A phenylalanine on a strand, flanked by other aromatic and aliphatic side chains, marks this site on the beta subunit of bacterial integration host factor, a DNA-bending protein. The structures and outcomes described here all come from computational models, and none has been checked by experiment.

Target: MTKSELIDAVAKRTKITKSRAELVVNCIFETMTTSLERGEGIEIRGFGSFTVRDYKPYNGRNPRTGKPVPVPEKRLPFFKVGKELKELVNQGTGPISEDDDDDDDDDVTSEDDDSEG

Starting binder: SSAEKLKKTYKKLVKLLSKPNFDEETRKELDELVDEFEKEMNKVLVEAYKEFKEEGFSSKQAAAKAMLEALLNIL

Folding the sequences together gives this model.
Amino acid sequence: MTKSELIDAVAKRTKITKSRAELVVNCIFETMTTSLERGEGIEIRGFGSFTVRDYKPYNGRNPRTGKPVPVPEKRLPFFKVGKELKELVNQGTGPISEDDDDDDDDDVTSEDDDSEG
Amino acid sequence: SSAEKLKKTYKKLVKLLSKPNFDEETRKELDELVDEFEKEMNKVLVEAYKEFKEEGFSSKQAAAKAMLEALLNIL
Repeated sequence: MTKSELIDAVAKRTKITKSRAELVVNCIFETMTTSLERGEGIEIRGFGSFTVRDYKPYNGRNPRTGKPVPVPEKRLPFFKVGKELKELVNQGTGPISEDDDDDDDDDVTSEDDDSEG
Repeated sequence: SSAEKLKKTYKKLVKLLSKPNFDEETRKELDELVDEFEKEMNKVLVEAYKEFKEEGFSSKQAAAKAMLEALLNIL
């Protein structure tokens, strides 16, 4: 998908002008690129966060010859569902929930589920 | 494909979240869908990242483009 095709799709789906869609797309691209270049994640409030894991380059070995082989750096994007979305689902209330200001809970452990598929 | 599965999971999630009230059965289904959505999003991210790397983008650029691609799959 080209940048132009993306701009057209955004304008059509959000019902804004192409000029405004272009501004939004450029801002998103710049923000994502800048954040990732700094090693930062991207958080979308009420939805989730994107982060990047960085593996530094190192010298491995060719298993066939035993000679050193450079292994280039590797980065992998990762997505995690946000706490706000999890709370909405778990409280069993409607799509509009007012329990966003629960600050007495220091629950940083993500899951209590050990099920095997 | 991972992209099609992601779209389907997201549509189900939005549909159930749009209900005015959740009974306990719906809440349990939503919890499973959130876990599935997270899993499918990560599959799409890794697949898109790999494709952008093959197109010659740097690791940082490929990661950023993969994140945008994943978001666009749920539009």

The starting binder, a 75-residue helical miniprotein, has no reliable pose on the target and serves as the first working design. Substitutions always refer to the binder.

Were the binder to take on F22Y/L75Q in the first trial, the predicted result would be little change in binding. Both loop positions become more polar, but the binder finds no settled pose with or without them, and the pair is dropped.

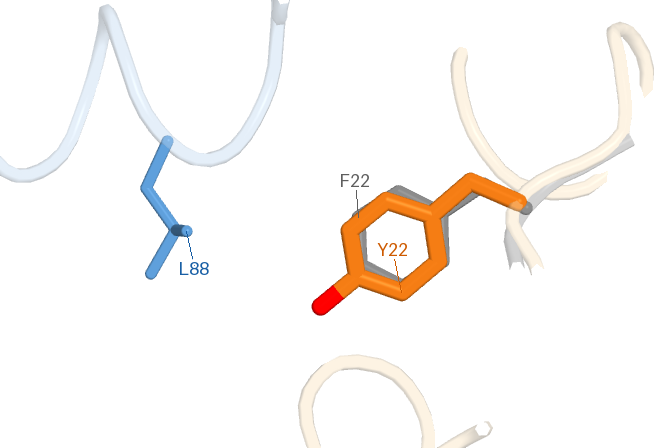
F22Y near target L88, with the old binder overlaid on the new pose; in all close-ups the old side chain is gray, the new one orange and target residues blue. The close-ups each come from a single predicted structure, whose polar contacts are dashed; the discussion ignores those that don't recur across predictions.

F22M/L75F in the binder is expected to leave affinity about where it is. The same positions stay hydrophobic this time, yet the pose remains uncertain and neither substitution is kept.

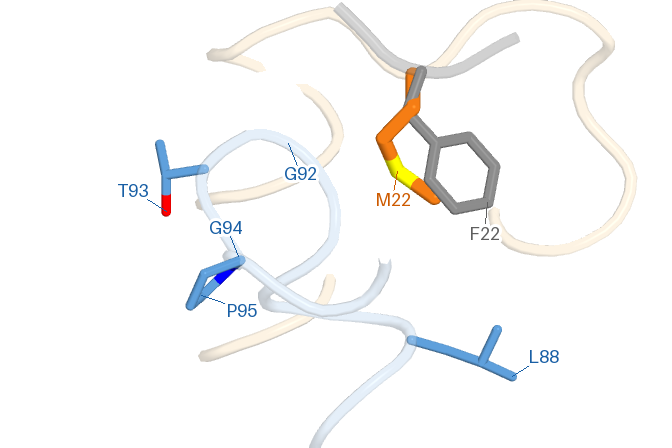
F22M with target L88, G92, T93, G94 and P95.

With F22S/N42I, the modelled binder appears to bind less tightly. The loop loses an aromatic ring and helix 2 a polar amide, but there are no dependable contacts to explain the decline. The starting design stays.

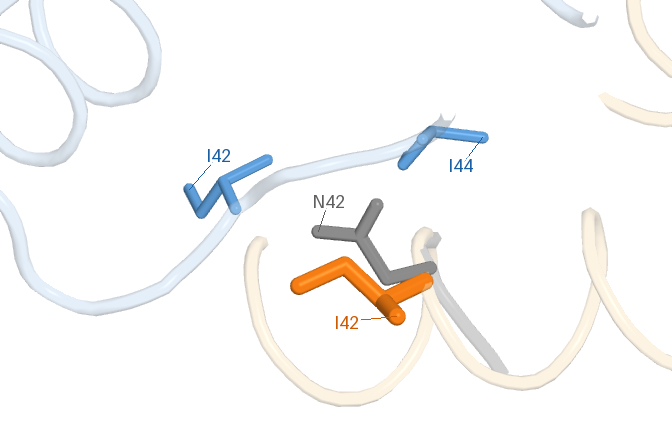
N42I with target I42 and I44, the old binder overlaid on the new pose.

Next to the working design, the D23S variant is predicted to bind about equally well. Removing this loop charge leaves the binder without a defined pose, and it is not adopted.

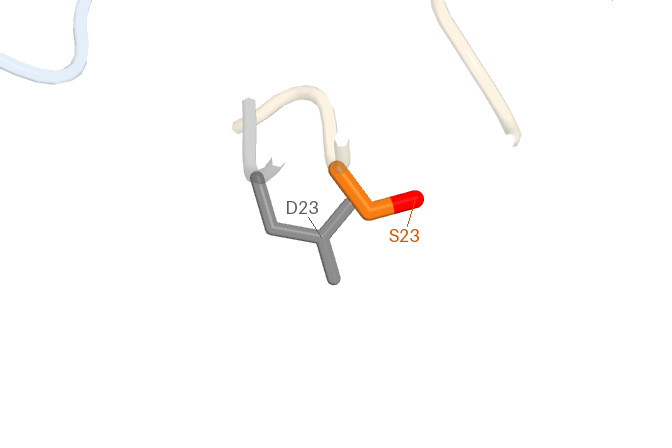
D23S, with no target residue close enough to draw.

Were the binder to take on D35Y, computed binding would hardly change. The new ring on helix 2 does not settle the binder on the target and is set aside.

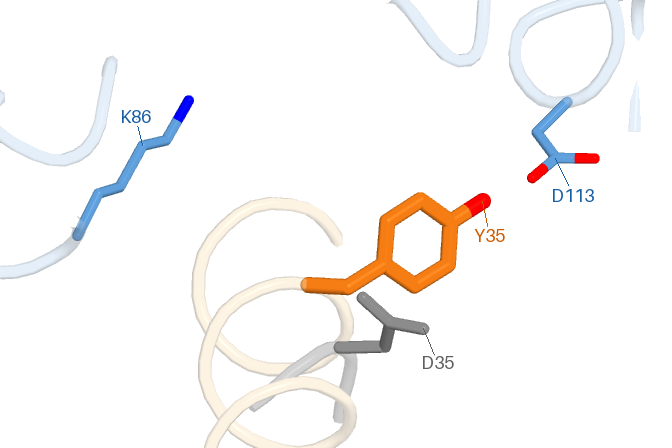
D35Y with target K86 and D113.

L17D/L68D in the binder is expected to lower affinity. Charges replace leucines on helices 1 and 3, possibly spoiling hydrophobic packing, although neither pose is reliable enough to tell. Both leucines stay.

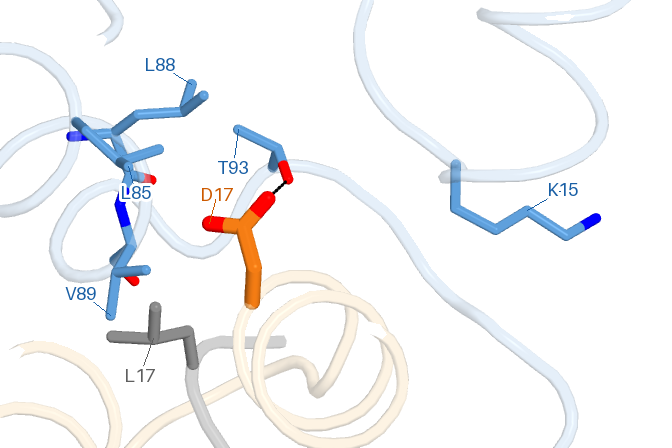
L17D with target K15, L85, L88, V89 and T93.

With D31E, the binder appears to bind about as tightly in the model. The acid on helix 2 grows by one carbon, the pose is still unresolved, and the working design is unchanged.

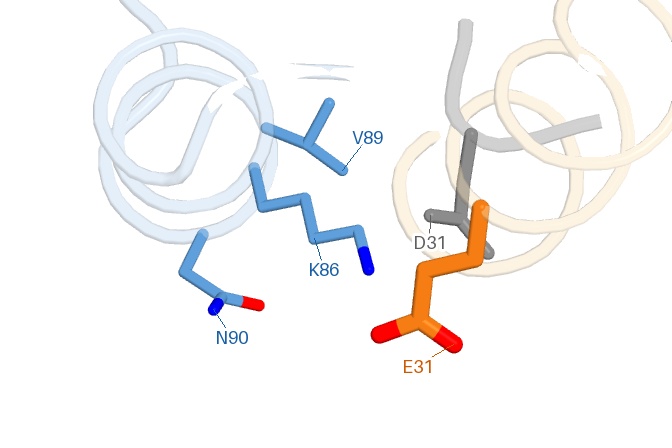
D31E with target K86, V89 and N90.

Next to the working design, the L45M/M67I/L68M variant is predicted to bind far better, and a defined pose emerges. M45 on helix 2 lies against target F50, P77, F78 and F79. On helix 3, I67 meets target L36, F50 and P77, while M68 rests on target F29 and M32. All three positions were already hydrophobic, so the gain probably comes from shape, with flexible methionines and a branched isoleucine fitting an uneven nonpolar surface. Their separate shares are unknown, and together they enter the working design.

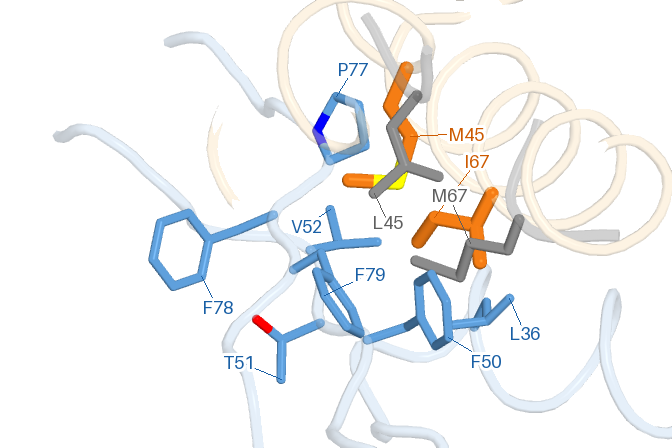
M67I and L45M with target L36, F50, V52, P77, F78 and F79.

Were the binder to take on F22H, the result would be an improvement in predicted binding. The loop phenylalanine leans on target Q91, whereas histidine touches target V89 and hydrogen bonds to its backbone. Binder L17 also gains contact with that valine. Histidine keeps a flat ring while adding polar nitrogens, which plausibly suits the exposed backbone at the end of a target helix. H22 is carried forward.

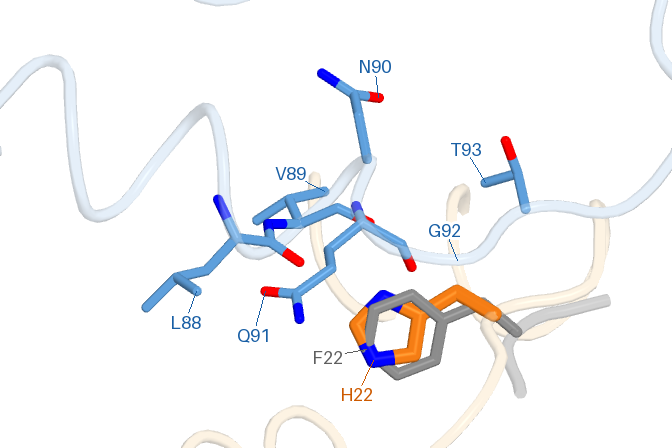
F22H with target L88, V89, N90 and Q91, the old binder overlaid on the new pose.

S59D/K60Y in the binder is expected to raise affinity. At the start of helix 3, S59 only touches target R75, and K60 holds a positive charge close to it. Afterwards D59 forms a salt bridge with the arginine, while Y60 hydrogen bonds to it and spreads over target L36, E37 and V52. Nearby packing shifts, with binder A64 and I67 reaching target M32 as a few other contacts lapse. Trading repulsion for attraction is a likely explanation, though neither substitution is tested alone. Both are kept.

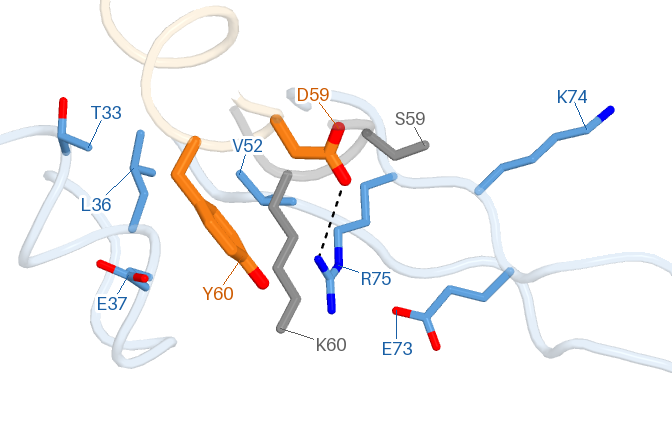
K60Y and S59D with target L36, E37, V52 and R75.

With V46E, the modelled binder appears to bind about as tightly. The valine on helix 2 grazes target L76 and P77, and glutamate rests against L76 without gaining a charged partner. The position seems peripheral, and valine stays.

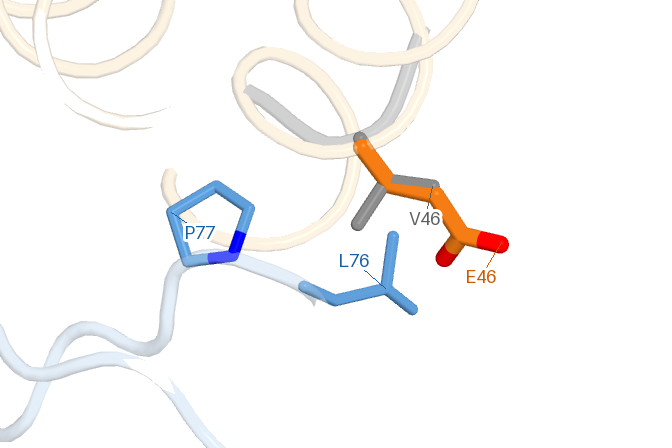
V46E with target L76 and P77.

Next to the working design, the H22T/L30A/N42V variant is predicted to bind worse. H22, here hydrogen bonded to the backbone of target L88, becomes a threonine that only brushes target G92 and T93. On helix 2, A30 still touches target V89, and V42 lies against target F78 and F79 but cannot make the asparagine's hydrogen bond to the F79 backbone. The two lost bonds may outweigh the contacts gained elsewhere, though the smaller side chain at 30 could also matter. The set is discarded.

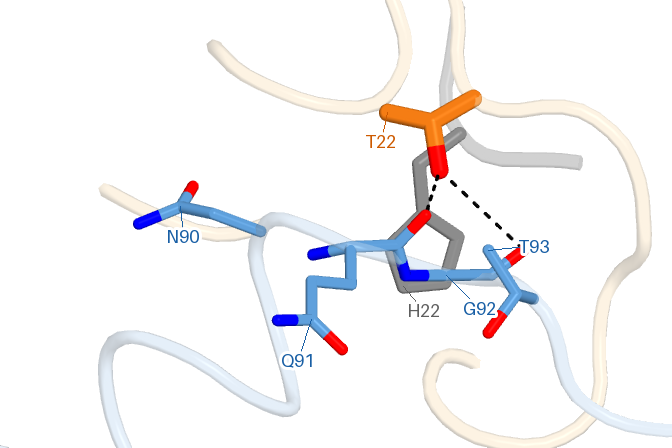
H22T with target N90, Q91, G92 and T93, the old binder overlaid on the new pose.

Were the binder to take on L72K, the predicted result would be a large loss of binding. The leucine on helix 3 contacts target M1 and L6. Lysine retains only M1, and neighboring binder L71 loses target F47. A charge is probably costly in this nonpolar patch, so leucine remains.

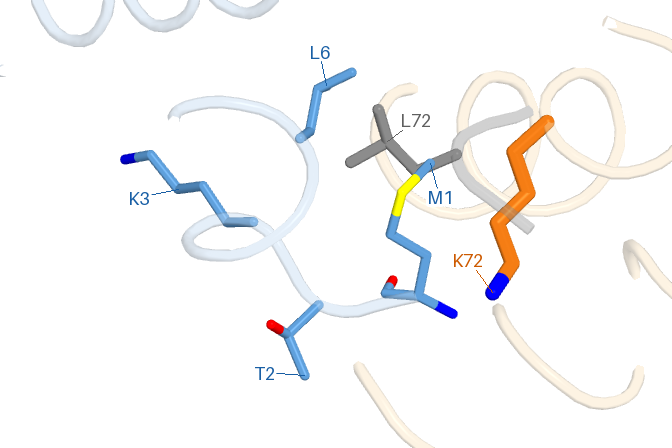
L72K with target M1, T2, K3 and L6.

E32A in the binder is expected to leave affinity essentially intact. Neither side chain at this helix 2 position makes lasting contact with the target, and the substitution is not kept.

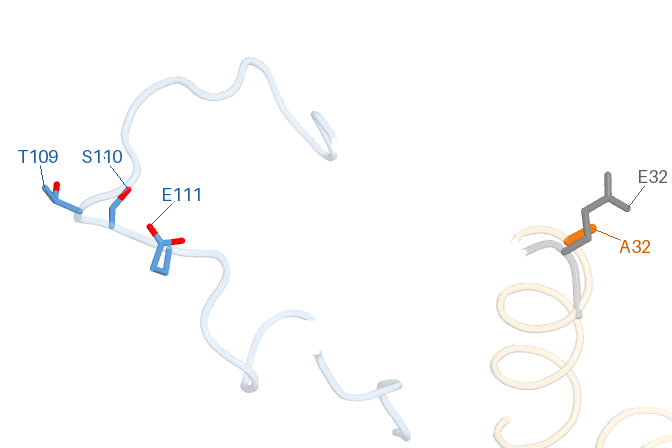
E32A with target T109, S110 and E111.

With K12H/E38V/A64M, the binder appears to bind less tightly in the model. Position 12 has no persistent target contact in either form. E38 lies along target K80 and V81 and hydrogen bonds to the V81 backbone, whereas valine only touches target F79. M64 extends the alanine's contacts with target M32 and T33 to L36 and I42, but binder I67 and M68 both lose M32. The missing bond, crowding by the methionine, or both could be responsible. None of the three is retained.

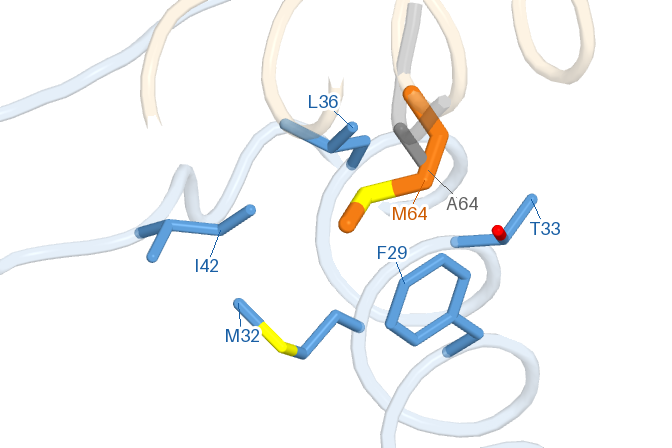
A64M with target F29, M32, T33, L36 and I42.

Next to the working design, the K65L variant is predicted to bind better. The lysine on helix 3 touches target F29 but puts its charge near target K3. Leucine packs against both, presumably relieving the repulsion while keeping the nonpolar contact. Binder E51 and F52 also engage target M1, although some contacts lapse and binder K7 comes near the like charge of target R13. L65 joins the working design.

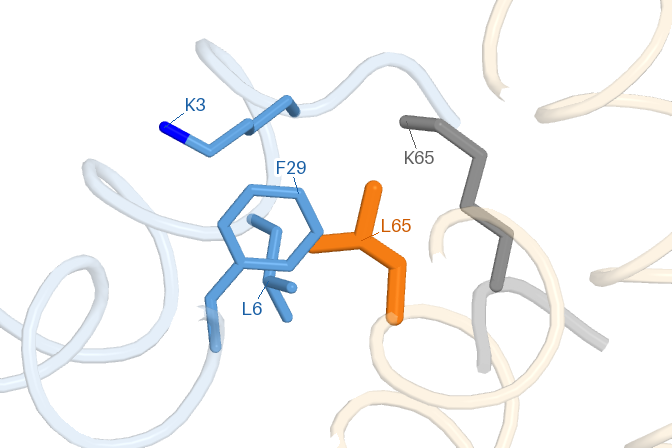
K65L with target K3, L6 and F29.

Were the binder to take on F57Y, computed binding would be much the same. Either ring in this loop sits against target K3 and F29, so the hydroxyl seems to add little, even as a few surrounding contacts shift. Phenylalanine stays.

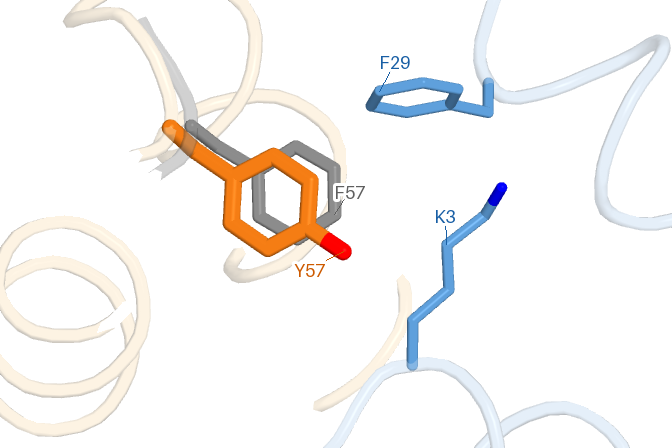
F57Y with target K3 and F29.

The best design overall carries F22H/L45M/S59D/K60Y/K65L/M67I/L68M. It has a confidently modelled interface and is predicted to bind far better than the starting binder.

Final binder: SSAEKLKKTYKKLVKLLSKPNHDEETRKELDELVDEFEKEMNKVMVEAYKEFKEEGFSDYQAAALAIMEALLNIL

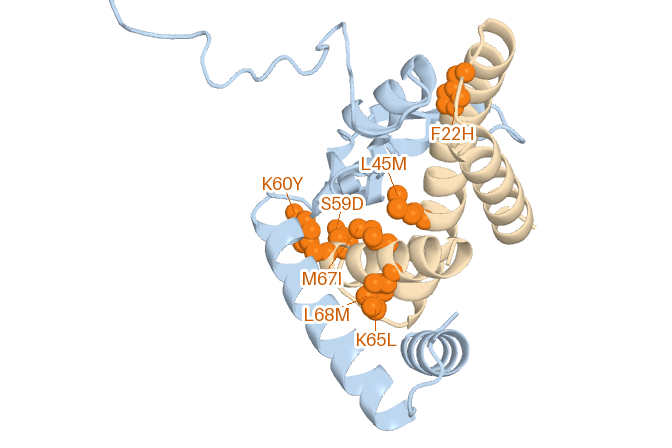
The final complex, with the target pale blue, the binder pale orange and side chains that differ from the start as orange spheres.

The predictions favor a binder that covers the target's hydrophobic surface with well-fitted nonpolar side chains. Binder F37, M41 and M45 cover the aromatic patch of target F47, F50, F78 and F79, joined by I67 and L71 at F50. Binder M68 and L65 meet the helical face around target F29, where either phenylalanine or tyrosine serves at 57. Position 72 favors leucine over lysine, and in the final pose it lies against target A9, V10 and R13.

Around that core, the models favor polar groups with specific partners: aspartate at 59 and tyrosine at 60 for target R75, and histidine at 22 for the backbone of target L88 and V89. Binder E38 and N42 hydrogen bond to the backbone of target V81 and F79 and look worth keeping, though they were only replaced alongside other residues. The things to avoid are positive charge facing target K3 or R75, charge within the hydrophobic contact, loss of those backbone bonds and, less certainly, extra bulk at position 64.